The target is a YdeI/OmpD-associated family protein from Myxococcota: MPGHVRAALDKRDLLEAFRARPRYQQDDYLKWLALAVGEAAKKARLAQFLDELAAGDKFKGEPWSPPPPVARATSPDAG

The starting antibody Fv, with VH and VL each numbered sequentially, is: VH: QVQLQESGPGLVAPSQSLSITCTVSGFSLTDASVNWVRQPPGKGLEWLGMISSSGSTNYNSALKSRLSISKDNSKSQVFLKMNSLHTDDTARYYCARSWAGMFIYWGQGTTVTVSS VL: DIVLTQSPASLSASVGETVTITCRASGNVKKSLAWYQQKQGKSPQLLVYYTSKLADGVPSRFSGSGSGTQYSLKINSLQPDDFGSYYCQHNYYGITTFGGGTKLEIK

Predicted starting complex, target first:
Amino acid sequence: MPGHVRAALDKRDLLEAFRARPRYQQDDYLKWLALAVGEAAKKARLAQFLDELAAGDKFKGEPWSPPPPVARATSPDAG
Amino acid sequence: QVQLQESGPGLVAPSQSLSITCTVSGFSLTDASVNWVRQPPGKGLEWLGMISSSGSTNYNSALKSRLSISKDNSKSQVFLKMNSLHTDDTARYYCARSWAGMFIYWGQGTTVTVSS
Amino acid sequence: DIVLTQSPASLSASVGETVTITCRASGNVKKSLAWYQQKQGKSPQLLVYYTSKLADGVPSRFSGSGSGTQYSLKINSLQPDDFGSYYCQHNYYGITTFGGGTKLEIK
Repeated sequence: MPGHVRAALDKRDLLEAFRARPRYQQDDYLKWLALAVGEAAKKARLAQFLDELAAGDKFKGEPWSPPPPVARATSPDAG
Repeated sequence: QVQLQESGPGLVAPSQSLSITCTVSGFSLTDASVNWVRQPPGKGLEWLGMISSSGSTNYNSALKSRLSISKDNSKSQVFLKMNSLHTDDTARYYCARSWAGMFIYWGQGTTVTVSS
Repeated sequence: DIVLTQSPASLSASVGETVTITCRASGNVKKSLAWYQQKQGKSPQLLVYYTSKLADGVPSRFSGSGSGTQYSLKINSLQPDDFGSYYCQHNYYGITTFGGGTKLEIK
């Protein structure tokens, strides 16, 4: 993972959301980000990537069925 | 299983400093962000700040001059320090693990009373 | 920073009624809006994320909606277990803000 991508994920609190994606999406996202040509395309793809991780329901513009694992606090109660 | 547990002093005098420890288990602090949230008695939730997996910090802008968040990854501990306490800082203090900016796992919270 | 204005501050309703709680953001939050339920003496629990997605185990009588700056939480067929406080929340680039909360009391 390129350092600027890791930093962007960390700043937006999205690192775990990225790691929860299927391996093929993780690999394809990183490839897609790397293949962007020009600063405008790099910025636009990075923004789309981060927004899709935050929403959890898209992959490169297409609907993605499995939502990320978001558990209610019915796991061992911390409170 | 993911757990967070806060430990604090209970009672603190005004003008002193508050130190609270969040001990976590079931995950690594190198892989997750931890947040501090407080709730004064009978009032709403107030976010205090976050420490990221890399150790970067973000703070509530209204409180940032008095706050410090740090961690020890090897001890699975996150620390909140707040200086120059006022009686208005009386609250229940929570730590919470966030995922995509949402707080899924919360500690039980610890009550801190700021009183003479 | 985004400010979340939640209304009403308190609400009294009977079992079986439908209630709606609103959250207005000071800027476009692009549906990145969550709702938490807090029962008396307990930690908050995630209820809804990304405007309308229910957390695991949340009954379908809860629903979230909205876009831009205007968001709502709707509770159909109110149950005794639903009383407590509700908070909206947004995260903007690692900065979290909560709404002021809505206390829901069952008559």

Every structure and binding effect here is computed rather than measured.

What happens with VH S33R and VL Y93F, which replace a serine hydrogen-bonded to target D13 and a tyrosine resting on target R12?

Prediction: The variant ranks lower than the starting design and is dropped. Arginine could pair with aspartate, but no reliable model of the complex emerges to show whether it does.

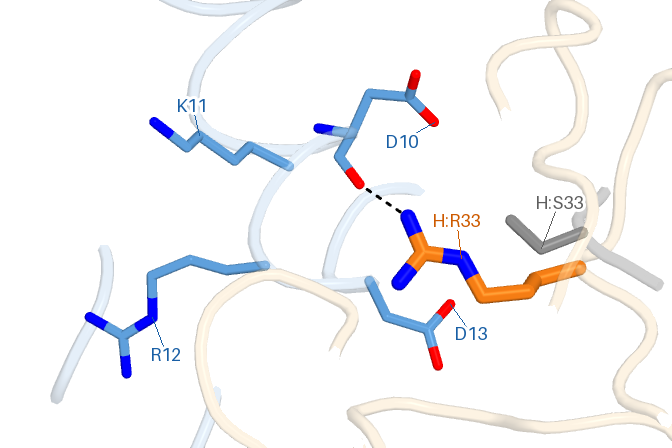
VH S33R is shown near target D10 through D13, with the old side chain gray, the new one orange and target residues blue. In every panel, a dashed line is a polar contact in that particular model; the text goes by what most predictions agree on, which may be fewer bonds.

What if VH S33N offers target D13 an amide instead of a hydroxyl, while VL Y49V shrinks a framework residue touching target V70?

Prediction: Predicted affinity falls. The pose is uncertain, so either mutation could be responsible.

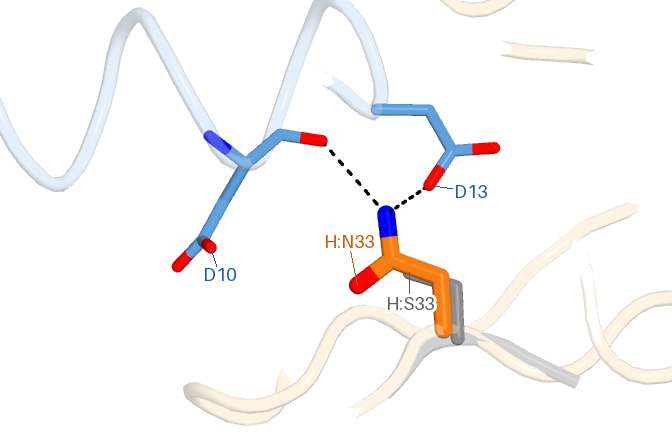
VH S33N appears beside target D10 and D13.

How does the design respond when VH R97Q neutralizes the CDR-H3 salt-bridge partner of target E16, and VL D56F changes a residue grazing target V70, A71 and R72?

Prediction: The pair is predicted to be damaging. Losing the charge pair is a plausible cause, though the modelled structure is too doubtful to tell.

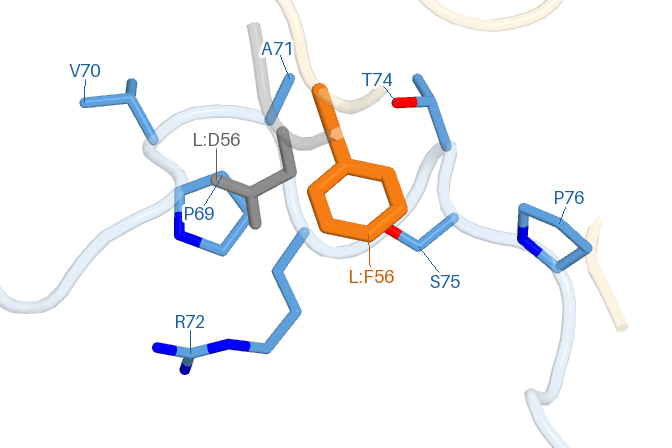
VL D56F is drawn with the target stretch around V70, A71 and R72.

Can hydrophobic side chains, through VH S33F and VH S54I, replace serines that hydrogen-bond to target D13 and D10?

Prediction: Predicted affinity falls sharply, with no dependable pose. Neither new side chain can donate a hydrogen bond, which may leave the aspartates unsatisfied.

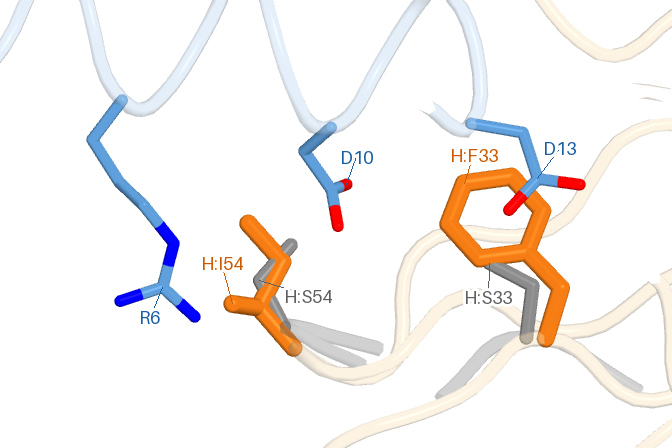
VH S33F and VH S54I are shown with target R6, D10 and D13.

What about VH S33G with VH S98I, changing two serines that both hydrogen-bond to target D13?

Prediction: This variant ranks far lower. Its placement is unresolved, but removing two hydroxyls from around one carboxylate is probably costly.

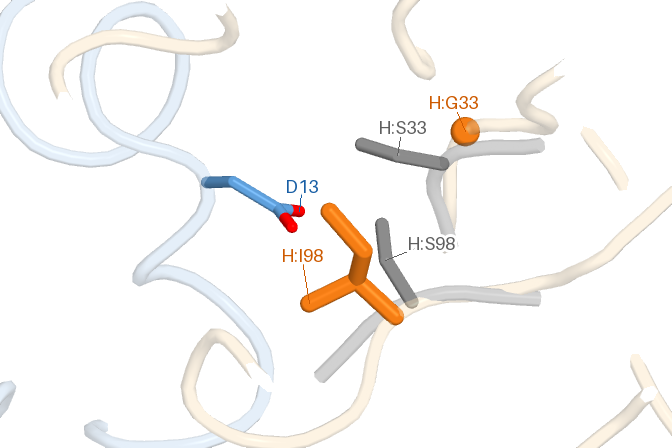
VH S98I and VH S33G are laid onto the earlier pose beside target D13.

What follows from VH S54R, at the serine bonded to target D10, together with VL Y49H, at the ring against target V70?

Prediction: The mutations are expected to reduce affinity. Without a trustworthy pose, the cause stays open.

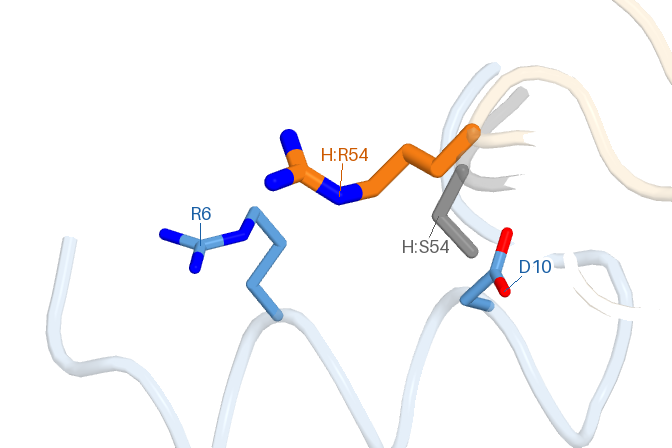
VH S54R appears with target R6 and D10.

What if VH D31Q neutralizes the salt-bridge partner of target R19, and VH A100Y enlarges a residue whose backbone bonds to that of target D13?

Prediction: The variant ranks lower, with no credible structure to explain why. The starting design remains the best design so far.

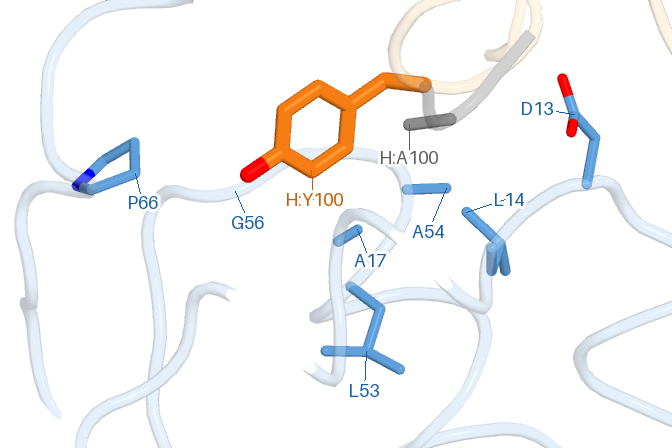
VH A100Y is shown among target residues including D13, L14, A17 and A54.

How do VH S54D and VL S32F fare, when the first serine hydrogen-bonds to target D10 and the second, in CDR-L1, has no stable contact?

Prediction: Predicted affinity rises, and both mutations are carried forward. VL F32 lies against target D51, A54 and A55, and VH S52 gains a hydrogen bond to the backbone of target D10. VH D54 touches that same aspartate despite their like charges. The ring covering two helical alanines may supply the gain, but this round does not separate the mutations.

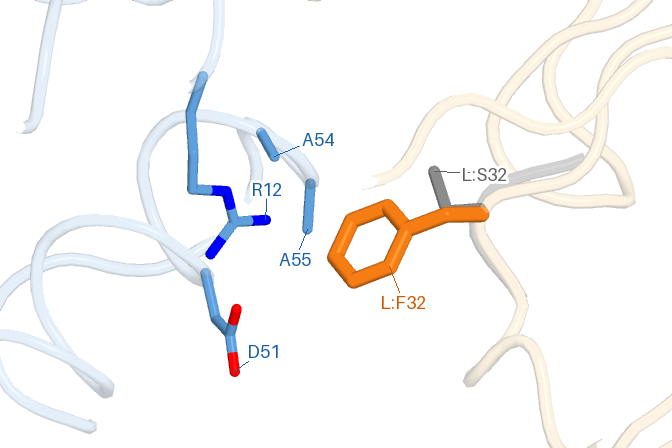
VL S32F is drawn with target R12, D51, A54 and A55.

In CDR-L2, what comes of VL Y50W, at the ring on target A55, plus VL D56M, at a residue now touching target A71 and sharing a backbone hydrogen bond with target V70?

Prediction: The pair ranks lower than the best design so far and is set aside. Tryptophan may be too bulky here, although the geometry is unreliable.

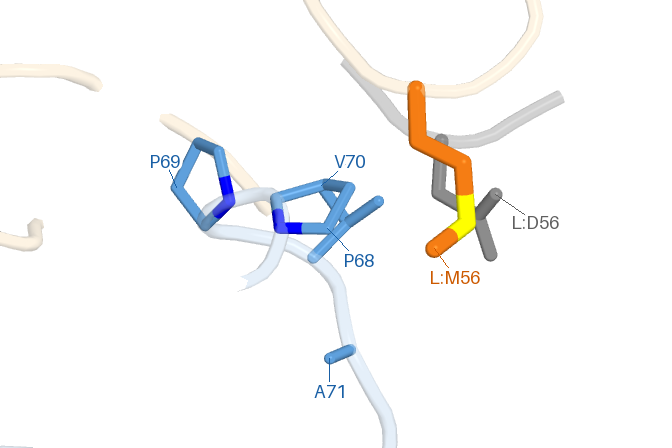
VL D56M appears beside target P68 through A71.

What happens when VH W99Y trims the ring contacting target E16, A17 and V70, and VL I95M alters a CDR-L3 residue with no lasting contact?

Prediction: The pair is expected to enhance affinity greatly, and both mutations are kept. VH Y99 still covers target E16 and A17 but leaves V70, while VL M95 makes no steady contact. The binder shifts, forming salt bridges from VH D54 to target R6 and from VL K30 to target D51, and bringing VH S56 against target D10. It gives up the VH D31 bridge to target R19 and the hydrogen bonds from VH S52 and VH S53 to target D10. The benefit may come from this overall reseating.

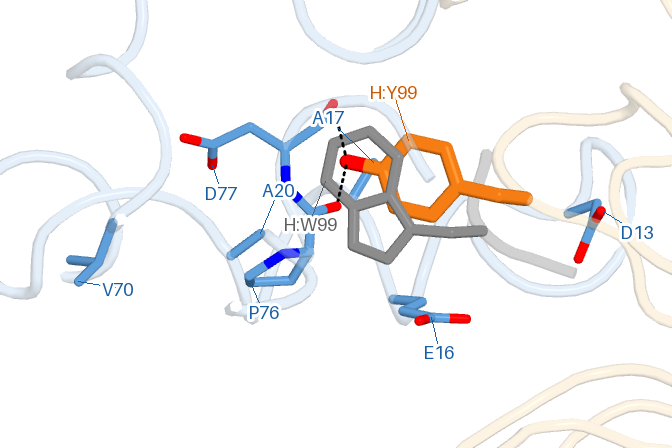
VH W99Y is shown with target residues including E16, A17 and V70.

VH D54 now bridges to target R6 while sitting near the like charge of target D10, so what does the reversal VH D54S do, alongside VL V29I at a position without steady contact?

Prediction: The pair is predicted to be tolerated, ranking about the same, and is not adopted. VH S54 hydrogen-bonds to target D10 again, and VL I29 gains no contact. That bond and the relief of repulsion may offset the lost salt bridge.

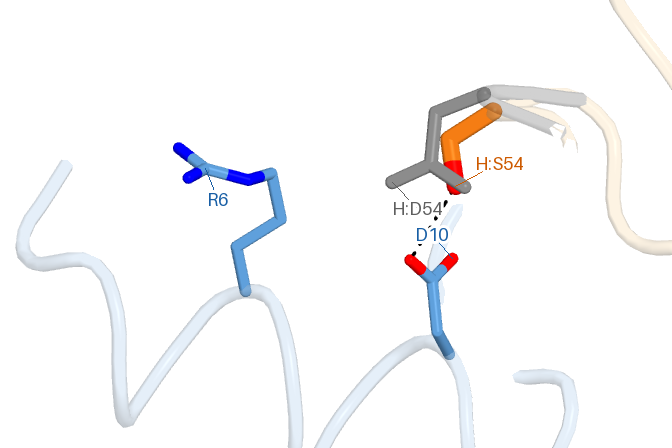
VH D54S is drawn with target R6 and D10.

What about VL K53R, at a lysine bonded to target D57 and the backbone of target A55, combined with VL Y93D, at a tyrosine now just brushing target K11?

Prediction: The combination is predicted to be advantageous and becomes the best design so far. VL R53 keeps both the salt bridge and the hydrogen bond, and VL D93 remains peripheral. Elsewhere, VH D54 meets target L15, and VL N91 bonds to the backbone of target R12. Arginine's broad charged group may span its two partners better, but neither mutation is tested alone.

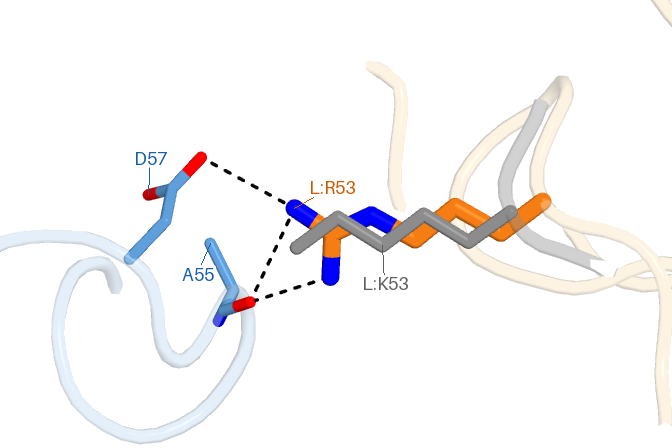
VL K53R appears with target A55 and D57.

How does CDR-H3 take VH R97P, at the salt bridge to target E16, and VH Y99H, at the ring over target E16 and A17?

Prediction: Predicted affinity falls. VH H99 hydrogen-bonds to target E16, but VH P97 has no stable partner. The binder moves, separating VH M50, S53 and D54 from target D13, R19 and L15, respectively. One new hydrogen bond probably cannot repay these losses and the missing bridge.

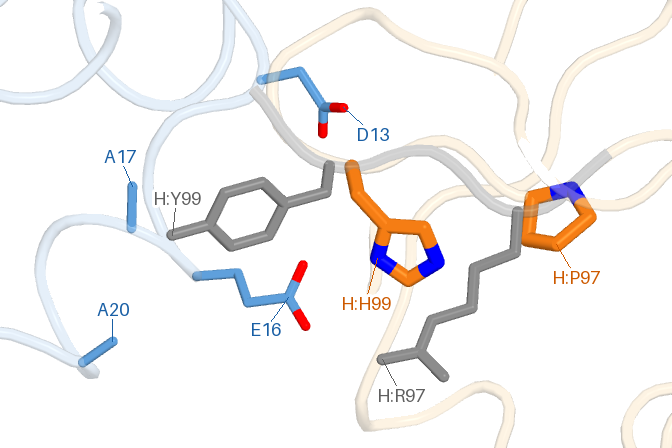
VH Y99H and VH R97P are shown with target D13, E16, A17 and A20.

What if VH S33R again replaces the serine bonded to target D13, this time with VL N91Q lengthening the amide bonded to the backbone of target R12?

Prediction: The variant ranks far lower. VH R33 forms a salt bridge with target D13 and bonds to the backbone of target D10, while VL Q91 keeps its hydrogen bond. Yet the pose changes, adding contacts with target V70 and losing the same VH M50, S53 and D54 contacts as in the previous round. Arginine may be too long for this site, whatever its charge.

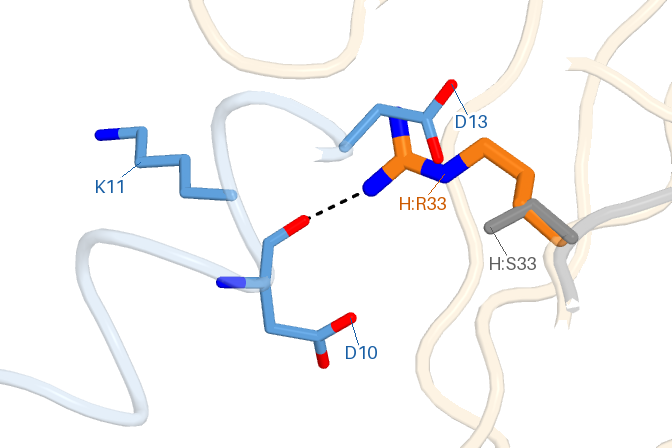
VH S33R appears with target D10, K11 and D13, the old binder laid onto the new pose.

What results from VH S52R, at a serine skimming target D10, and VH S98Y, at a serine hydrogen-bonded to target D13?

Prediction: These mutations are expected to reduce affinity steeply. VH R52 bridges to target D13 and bonds to the backbone of target D10, but VH Y98 only leans on target D13. The binder shifts and loses several contacts, including the VH A100 backbone bond to target D13, which suggests that bulk disrupts the fit around this aspartate.

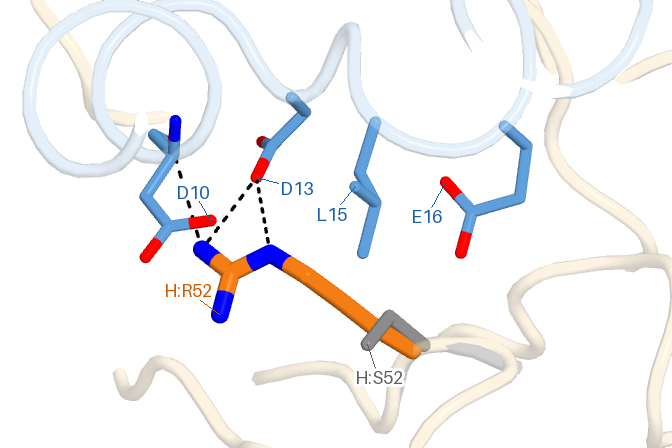
VH S52R is drawn with target D10, D13, L15 and E16, the old binder laid onto the new pose.

And what of VH S98N with VH A100I, where the old residues hold target D13 by a side-chain and a backbone hydrogen bond, respectively?

Prediction: The pair is predicted to be severely damaging. VH I100 keeps the backbone bond and adds packing against target L14 and A54, but VH N98 touches target D13 without bonding. The pose moves, and the VH M50, S53 and D54 contacts go again. Extra hydrophobic contact apparently cannot make up for the disturbed polar network.

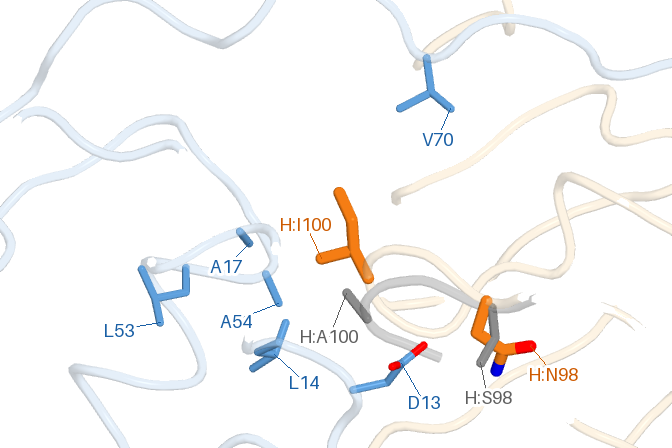
VH A100I and VH S98N appear near target D13, L14 and A54, the old binder laid onto the new pose.

What happens when VH Y99L replaces the ring on target E16 and A17, and VH G101R adds a side chain where the backbone bonds to target D13?

Prediction: The variant ranks lower. Both positions keep those contacts, and VH R101 also reaches the backbone of target K11. As the binder shifts, VH S56 bonds to target D10, and VL Y92 replaces VL N91 in bonding to target R12. These contacts do not readily explain the decline.

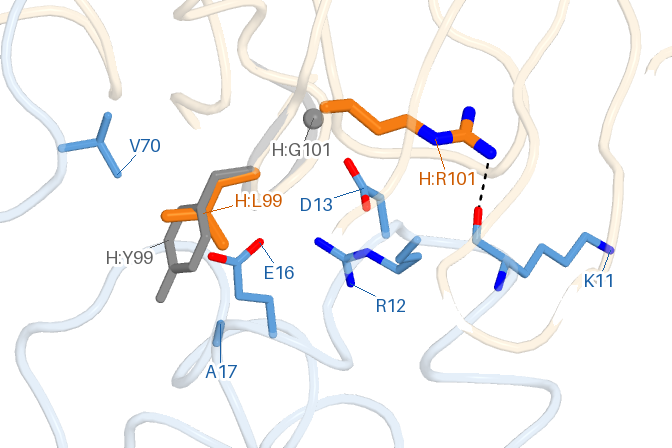
VH Y99L and VH G101R are shown near target K11, D13, E16 and A17, the old binder laid onto the new pose.

The best design overall ranks far above the start and carries VH S54D and W99Y with VL S32F, K53R, Y93D and I95M: VH: QVQLQESGPGLVAPSQSLSITCTVSGFSLTDASVNWVRQPPGKGLEWLGMISSDGSTNYNSALKSRLSISKDNSKSQVFLKMNSLHTDDTARYYCARSYAGMFIYWGQGTTVTVSS VL: DIVLTQSPASLSASVGETVTITCRASGNVKKFLAWYQQKQGKSPQLLVYYTSRLADGVPSRFSGSGSGTQYSLKINSLQPDDFGSYYCQHNYDGMTTFGGGTKLEIK

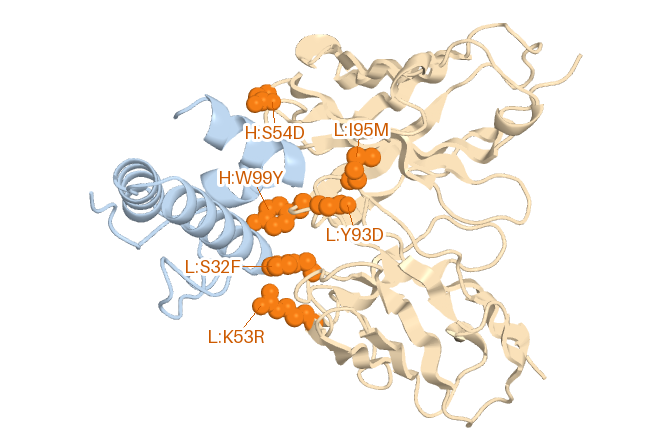
The final complex shows the target in pale blue, the binder in pale orange and the mutated side chains as orange spheres.

The predictions favor a binder that surrounds target D13 with small hydrogen-bond donors: the hydroxyls of VH S33 and S98 and the backbones of VH A100 and G101. Nearby, they favor VH R97 pairing with target E16, and tyrosine at VH 99 over target E16 and A17. VH 54 appears to accept either aspartate or serine.

On the VL side, the favored design sets the aromatic rings of VL F32 and Y50 against the target patch around A55, flanked by positive charges, VL K30 for target D51 and VL R53 for target D57. Because the mutations come in pairs, these individual preferences are inferences. The clearest thing to avoid is replacing the serines around target D13: every variant that does so has lower predicted affinity, even when it adds a salt bridge.